Researcher: The target is a bacterial PadR family transcriptional regulator: MPTTEVELLQGTLDLLILKTLSLGPRHGAAVVRWLEQVTEGALVVEEGSLYPALHRLERKTWVSSEWGVSEHNRRVRFYALTPEGREQLLAQMEEFRRLVRLVTRVIAQSPGTAPR

The starting minibinder is: MFKGQLKYFLKFIDKTPEEAYEELRKTGNWDLLDGLVEERKRYFKELRRLLKKLRKGESTPEENFAISFILKMLVDMHVMIEGVRELRRKNQ

In silico complex, binder last:
């Protein structure tokens, strides 16, 4: 059963996967490892969350996949960002950055913390 | 609600790593990159605190929003920092 944590973070996970793949194609384990490394262990993505997210992104045509060979000489499924996926990533990151600017304005206007 | 300021992240937010590197190279203000690294570390601590609350079922809707927000920010910061560092190494 999905936990509240998994459900809450589902949309964020999708975006982070797109970001990871924007840096180059990766097999599933490499995606998880990169996210864990970048978040210093705060985000540990289990297979039960990862592969449904990858399949969801494939159905949207934002991610494609093909068989390849890993750094350990094993046949694995590599995932890659499509042109449509890159366009979606850029749009969502721009929306996020607009939100960052709004949030910082709210913090700066707090009476207890606002500079003159 | 966020406890820290986003002072350094805001200075990089609308730039590619290439644009940020060029600006830092021209101005010499490399302390801005160091500030971004330090800011990122502070938000890691906040993320860990919030995730503990989420896992106990004690987080508020505002804290849940903060978790998603901080995760996106930390990844974006990482890509910027590593991109600028790589360009710096390549041009030394």
């Amino acid at each position: 059963m999905p936990t509240t944590e998994v459900e809450l973070l589902q949309g964020t996970l999708d975006l982070l996967i797109l970001k990871t793949l924007s840096l180059g194609p990766r097999h599933g384990a490499a995606v998880v490892r990169w996210l864990e490394q970048v978040t210093e262990g705060a985000l540990v993505v289990e297979e039960g969350s990862l592969y449904p997210a990858l399949h969801r992104l494939e159905r949207k045509t934002w991610v494609s996949s093909e068989w390849g060979v890993s750094e350990h000489n094993r046949r694995v499924r590599f995932y890659a960002l499509t042109p449509e996926g890159r366009e979606q990533l850029l749009a969502q990151m721009e929306e996020f950055r607009r939100l960052v600017r709004l949030v910082t304005r709210v913090i700066a206007q707090s009476p207890g913390t606002a500079p003159r | 609600m966020f406890k820290g300021q986003l002072k350094y992240f805001l200075k990089f937010i609308d730039k590619t790593p290439e644009e940020a590197y060029e600006e830092l190279r021209k101005t010499g203000n490399w302390d801005l990159l160091d500030g971004l690294v330090e800011e990122r570390k502070r938000y890691f601590k906040e993320l860990r605190r919030l995730l503990k609350k989420l896992r106990k079922g004690e987080s508020t809707p505002e804290e849940n929003f903060a978790i998603s927000f901080i995760l996106k920010m930390l990844v974006d910061m990482h890509v910027m920092i590593e991109g600028v560092r790589e360009l710096r190494r390549k041009n030394q």

Modeller: All structures and outcomes here are computed, not measured, with each effect inferred by comparing predicted interfaces.

Researcher: The binder's loop residue L6 rests against target T104. Does L to M at position 6 tend to improve or spoil binding?

Modeller: It seems to do neither in the prediction, so the starting design remains the running best. Methionine meets target V100 instead, probably trading one modest contact for another.

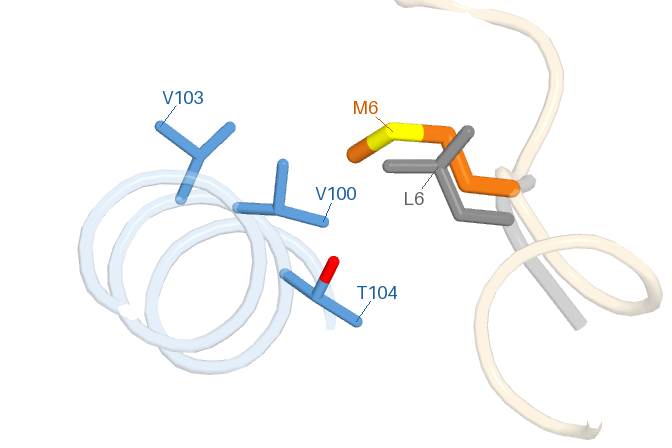
L to M at binder position 6 near target V100, V103 and T104, with the old side chain gray, the new one orange and target residues blue. Only one of the repeated predictions is pictured each time, with dashes for its possible hydrogen bonds; the text follows the consensus of the predictions, so the two can differ.

Researcher: In binder helix 4, M73 grazes target F96, while D76 forms salt bridges with target K19 and R97 and touches M93. What consequence do M to A at position 73 and D to M at position 76 have together?

Modeller: Predicted binding becomes much stronger, and this mutant becomes the running best. A73 still only grazes F96, but M76 lies against target M93, F96 and R97. Contacts shift elsewhere too, with binder L47 and L74 gaining target T39 while binder R40 and F44 lose target V38. A flexible nonpolar side chain probably suits the patch around M93 and F96 better than a charge, which is costly to bury, though neither mutation is tested alone.

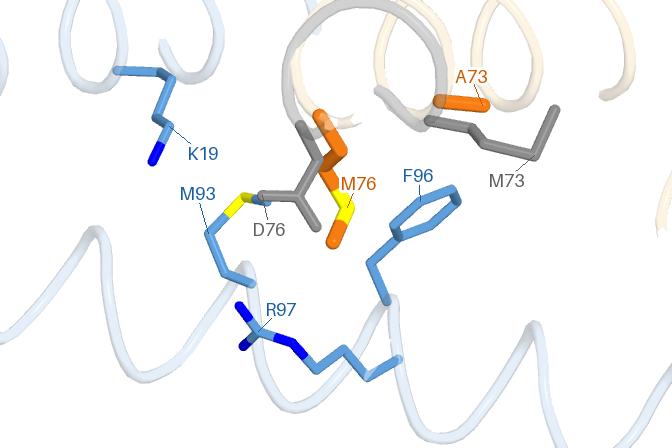
M to A at binder position 73 and D to M at position 76, with target K19, M93, F96 and R97.

Researcher: In binder helix 3, L54 contacts target E5, L8 and L9, while R55 pairs with E5 and hydrogen-bonds to the target backbone at A42. Would L to V at position 54 with R to Q at position 55 help or hurt?

Modeller: They are predicted to hurt, so neither is kept. V54 hardly reaches E5, and Q55 has no lasting partner. Lost nonpolar packing, lost polar bonds or both could be responsible.

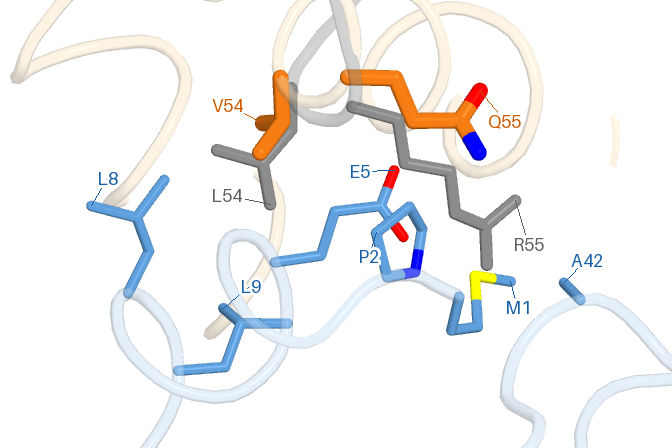
L to V at binder position 54 and R to Q at position 55, with target E5, L8, L9 and A42.

Researcher: In binder helix 4, F69 meets target F96, L99 and V100, and K72 meets target L15 and F96. Do F to I at position 69 and K to W at position 72 make a better binder?

Modeller: No, a far worse one in the prediction, and both are dropped. I69 loses V100, while W72 adds target L89 and M93. Binder L47, R48 and L74 lose contacts around target T39 and A42. Isoleucine may cover its patch poorly, or the bulky tryptophan may shift how the binder sits.

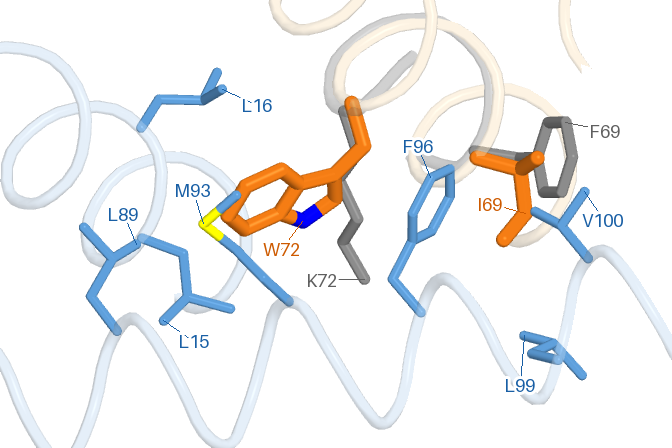
F to I at binder position 69 and K to W at position 72, with target L15, L89, M93, F96, L99 and V100.

Researcher: Binder F9, in helix 1, touches target F96 and V100, and binder H78, in helix 4, touches target W34 and V38. Does the mutant with F to Y at position 9 and H to R at position 78 enhance binding?

Modeller: No, it greatly reduces predicted binding, so the running best stands. Y9 keeps only V100, R78 keeps only V38, and binder I13 loses its backbone hydrogen bond to target R97. Both positions give up an aromatic partner, suggesting that the added hydroxyl, the added charge or both fit poorly.

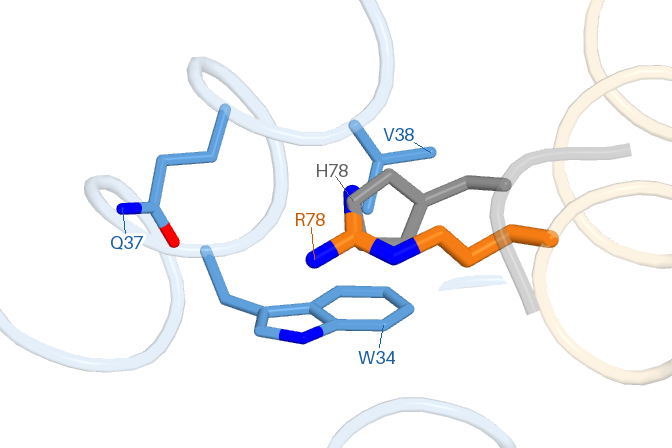
H to R at binder position 78, with target W34, Q37 and V38.

Researcher: Binder F44, in helix 3, lies against target T39 and E40. Does F to R at position 44 tend to improve or spoil binding?

Modeller: It tends to improve predicted binding, and R44 joins the running best. Arginine keeps those contacts and adds hydrogen bonds to the target backbone at Q37 and V38. Its long stem apparently replaces the ring's packing, while its tip can satisfy carbonyl oxygens near the end of a target helix.

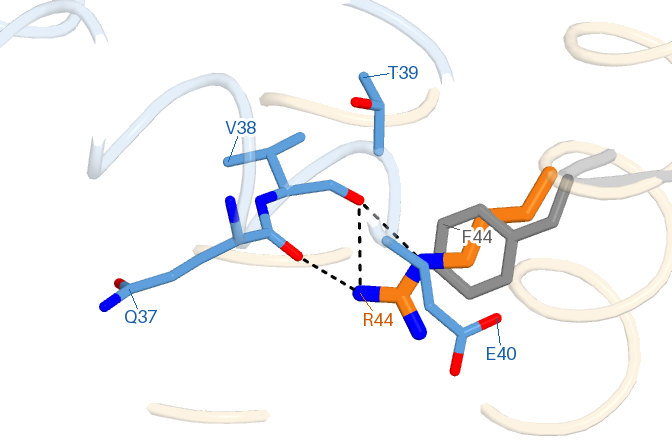
F to R at binder position 44, with target Q37, V38, T39 and E40.

Researcher: In the running best, the binder's loop residue L6 touches target V103. What consequence does L to P at position 6 have?

Modeller: Essentially none for predicted binding, so leucine stays. Proline only skims target V100. Together with the methionine result, this suggests that the side chain here contributes little.

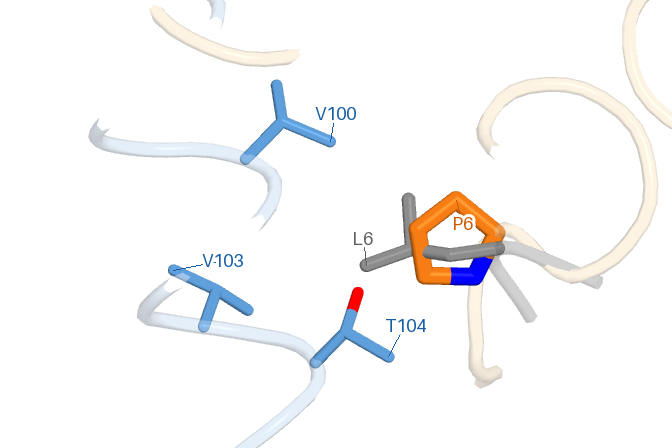
L to P at binder position 6, with target V100, V103 and T104.

Researcher: Binder F65, in helix 4, leans on target L99. Would F to E at position 65 help or hurt?

Modeller: Neither, really, according to the prediction, and it is not kept. Glutamate finds no stable partner, while binder K3 picks up target I107. The ring's contact with L99 looks dispensable.

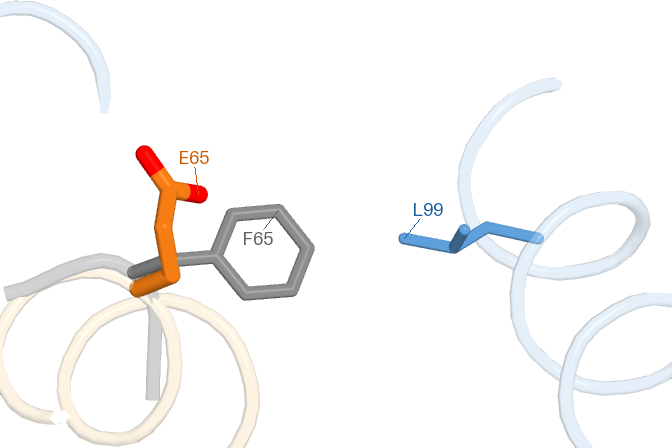
F to E at binder position 65, with target L99.

Researcher: Binder R55 still has its salt bridge to target E5 and its hydrogen bond to the A42 backbone. Does R to I at position 55 make a better binder?

Modeller: No, it is predicted to be about the same, so arginine remains. Isoleucine makes no persistent contact, so those polar bonds seem to add little, perhaps because water competes for them. This points toward the shortening of binder L54 as the earlier problem, although that mutant had glutamine at 55.

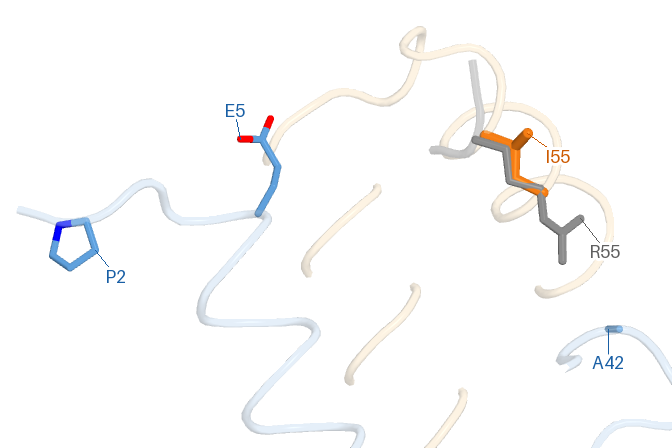
R to I at binder position 55, with target P2, E5 and A42.

Researcher: Binder R44 bonds to the target backbone at Q37 and V38 and touches T39 and E40, while binder M76 meets target M93, F96 and R97. Do R to K at position 44 and M to W at position 76 enhance binding?

Modeller: No, they sharply reduce predicted binding and are discarded. K44 forms a salt bridge with E40 but loses the backbone bonds, and W76 retains only M93. Lysine may be unable to reproduce arginine's bonding geometry, and tryptophan may be too bulky, but their shares cannot be separated.

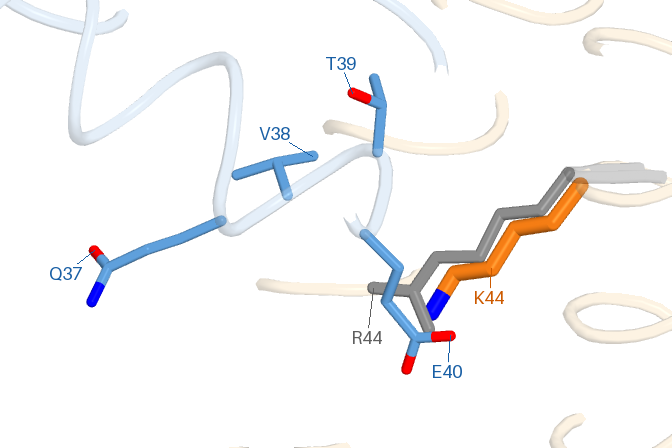
R to K at binder position 44, with target Q37, V38, T39 and E40.

Researcher: Binder I67, in helix 4, contacts target L9. Does I to V at position 67 tend to improve or spoil binding?

Modeller: It seems to do neither in the prediction, and isoleucine stays. The shorter valine scarcely reaches L9, so this contact is probably minor.

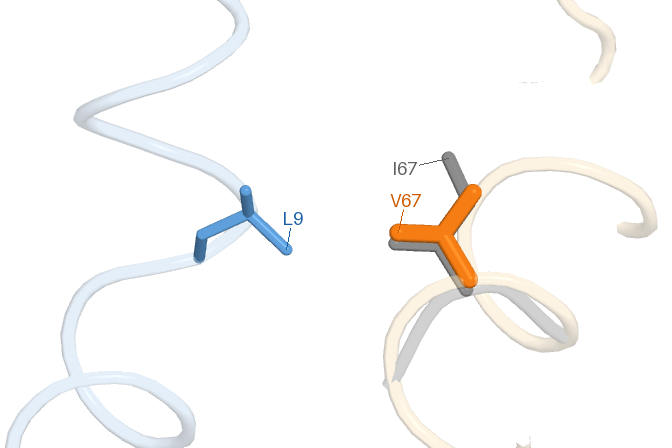
I to V at binder position 67, with target L9.

Researcher: Returning to binder R55 and its bonds with target E5 and A42, what consequence does R to Y at position 55 have?

Modeller: Predicted binding is about unchanged, and the running best stands. Tyrosine gives up those bonds and just brushes target L43. As with isoleucine, the salt bridge appears optional.

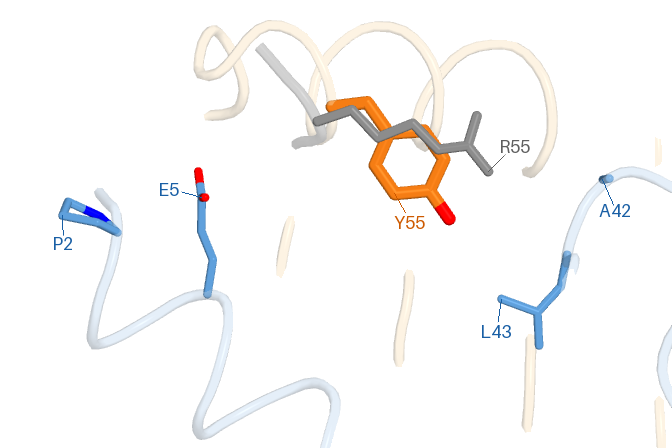
R to Y at binder position 55, with target E5, A42 and L43.

Researcher: In binder helix 4, L71 sits against target T12 and L16, and V75 against target L16, K19 and W34. Would L to A at position 71 with V to F at position 75 help or hurt?

Modeller: They hurt predicted binding badly, and neither is kept. A71 hardly reaches its partners. F75 adds target L35 and V38, but binder L51, L54 and V79 lose target A42, L9 and W34, respectively. Alanine may leave a cavity, or phenylalanine may wedge the surfaces apart.

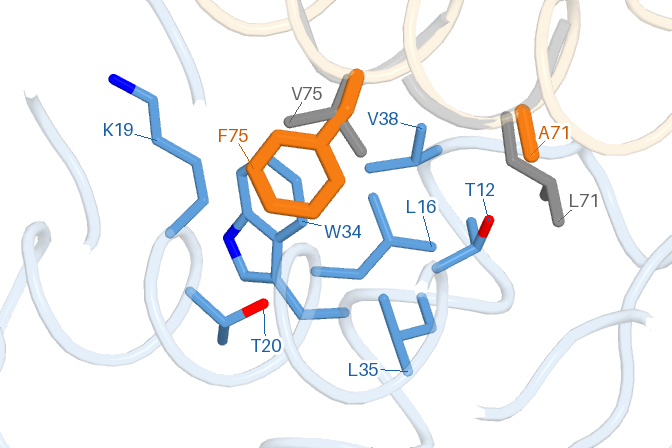
L to A at binder position 71 and V to F at position 75, with target T12, L16, K19, W34, L35 and V38.

Researcher: On the same binder helix, L74 lightly contacts target V38 and T39, and H78 rests on target W34 and V38. Do L to K at position 74 and H to L at position 78 make a better binder?

Modeller: No, a much worse one by prediction, so both are dropped. L78 loses W34, while K74 touches T39 and forms a salt bridge with target E40. Binder R40 and R44 also pair with E40, but R44 loses its bonds to the target backbone. The new salt bridges apparently cannot make up for what is lost. Both mutants that replace H78 lose its W34 contact, though each carries another mutation.

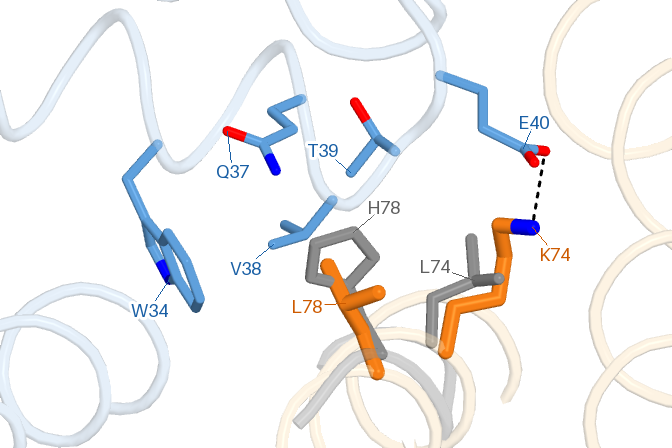
L to K at binder position 74 and H to L at position 78, with target W34, V38, T39 and E40.

Researcher: Binder R48, in helix 3, hydrogen-bonds to the target backbone at E40 and touches A42. Does R to F at position 48 enhance binding?

Modeller: No, predicted binding is essentially unaltered, and arginine stays. Phenylalanine keeps the A42 contact without the hydrogen bond, suggesting that this bond is not needed.

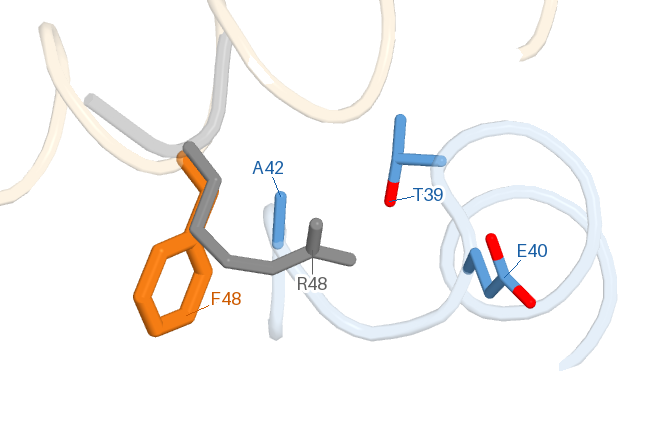
R to F at binder position 48, with target T39, E40 and A42.

Researcher: In binder helix 4, N64 has no consistent partner, and F65 touches target L99. Do N to F at position 64 and F to Y at position 65 tend to improve or spoil binding?

Modeller: They seem to do neither in the prediction and are not carried forward. F64 reaches target E5 and L9, Y65 switches to target L8, and binder L54 loses E5. The packing may simply be redistributed.

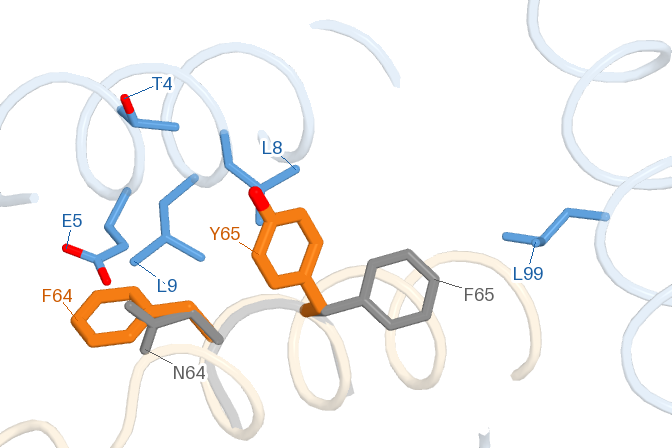
N to F at binder position 64 and F to Y at position 65, with target E5, L8, L9 and L99.

Researcher: Binder L10, in helix 1, lies against target T104. What consequence does L to Q at position 10 have?

Modeller: None of note for predicted binding, so leucine stays. Glutamine still meets T104, whose partly polar side chain plausibly accepts either neighbour.

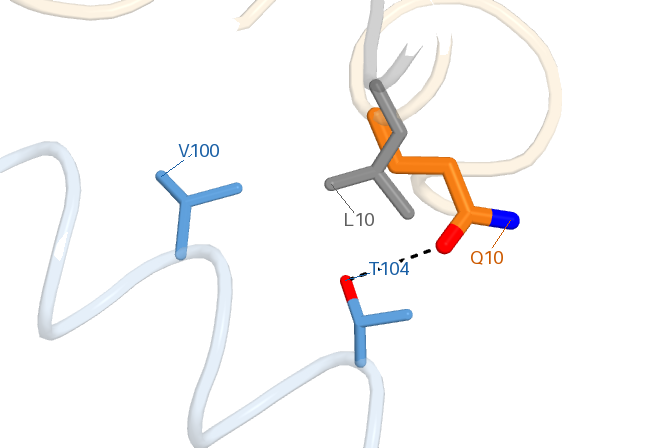
L to Q at binder position 10, with target V100 and T104.

Researcher: Which design is best overall?

Modeller: It carries F to R at position 44, M to A at position 73 and D to M at position 76. It is predicted to bind far better than the start, with a confidently modelled interface: MFKGQLKYFLKFIDKTPEEAYEELRKTGNWDLLDGLVEERKRYRKELRRLLKKLRKGESTPEENFAISFILKALVMMHVMIEGVRELRRKNQ

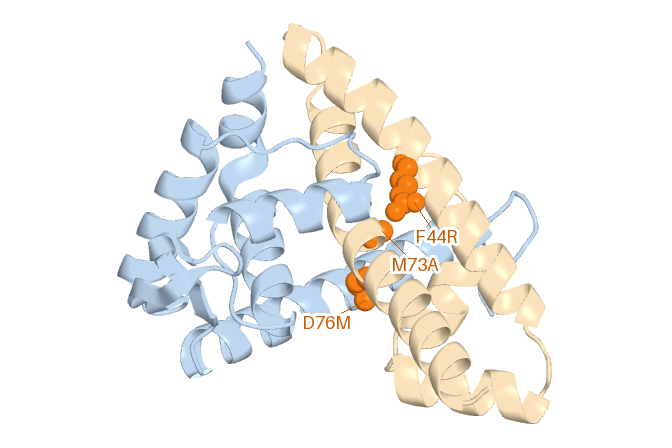
The whole final complex, with the target pale blue, the binder pale orange and side chains that differ from the start as orange spheres.

Researcher: What does this target want from a binder?

Modeller: The predictions favor a closely fitted, largely nonpolar face on binder helix 4. Flexible M76, introduced together with small A73, covers target M93, F96 and R97. On helix 3, they favor arginine at 44, bonding to the target backbone at Q37 and V38, the only gain traced to a single mutation.

On the evidence of paired mutations, they also favor keeping the binder's aromatic F9 and F69 against target F96 and V100, its L54 against target L8 and L9, and its H78 ring against target W34. The same goes for the binder's aliphatic L71 and V75 around target L16, and its slender K72.

Binder positions 6, 10, 48, 55, 64, 65 and 67 tolerate change without predicted gain. The predictions disfavor the combinations that put large aromatics at 72, 75 or 76, shorten 54 or 71, or add positive charge at 74 or 78. Extra contacts or salt bridges do not by themselves mean stronger predicted binding.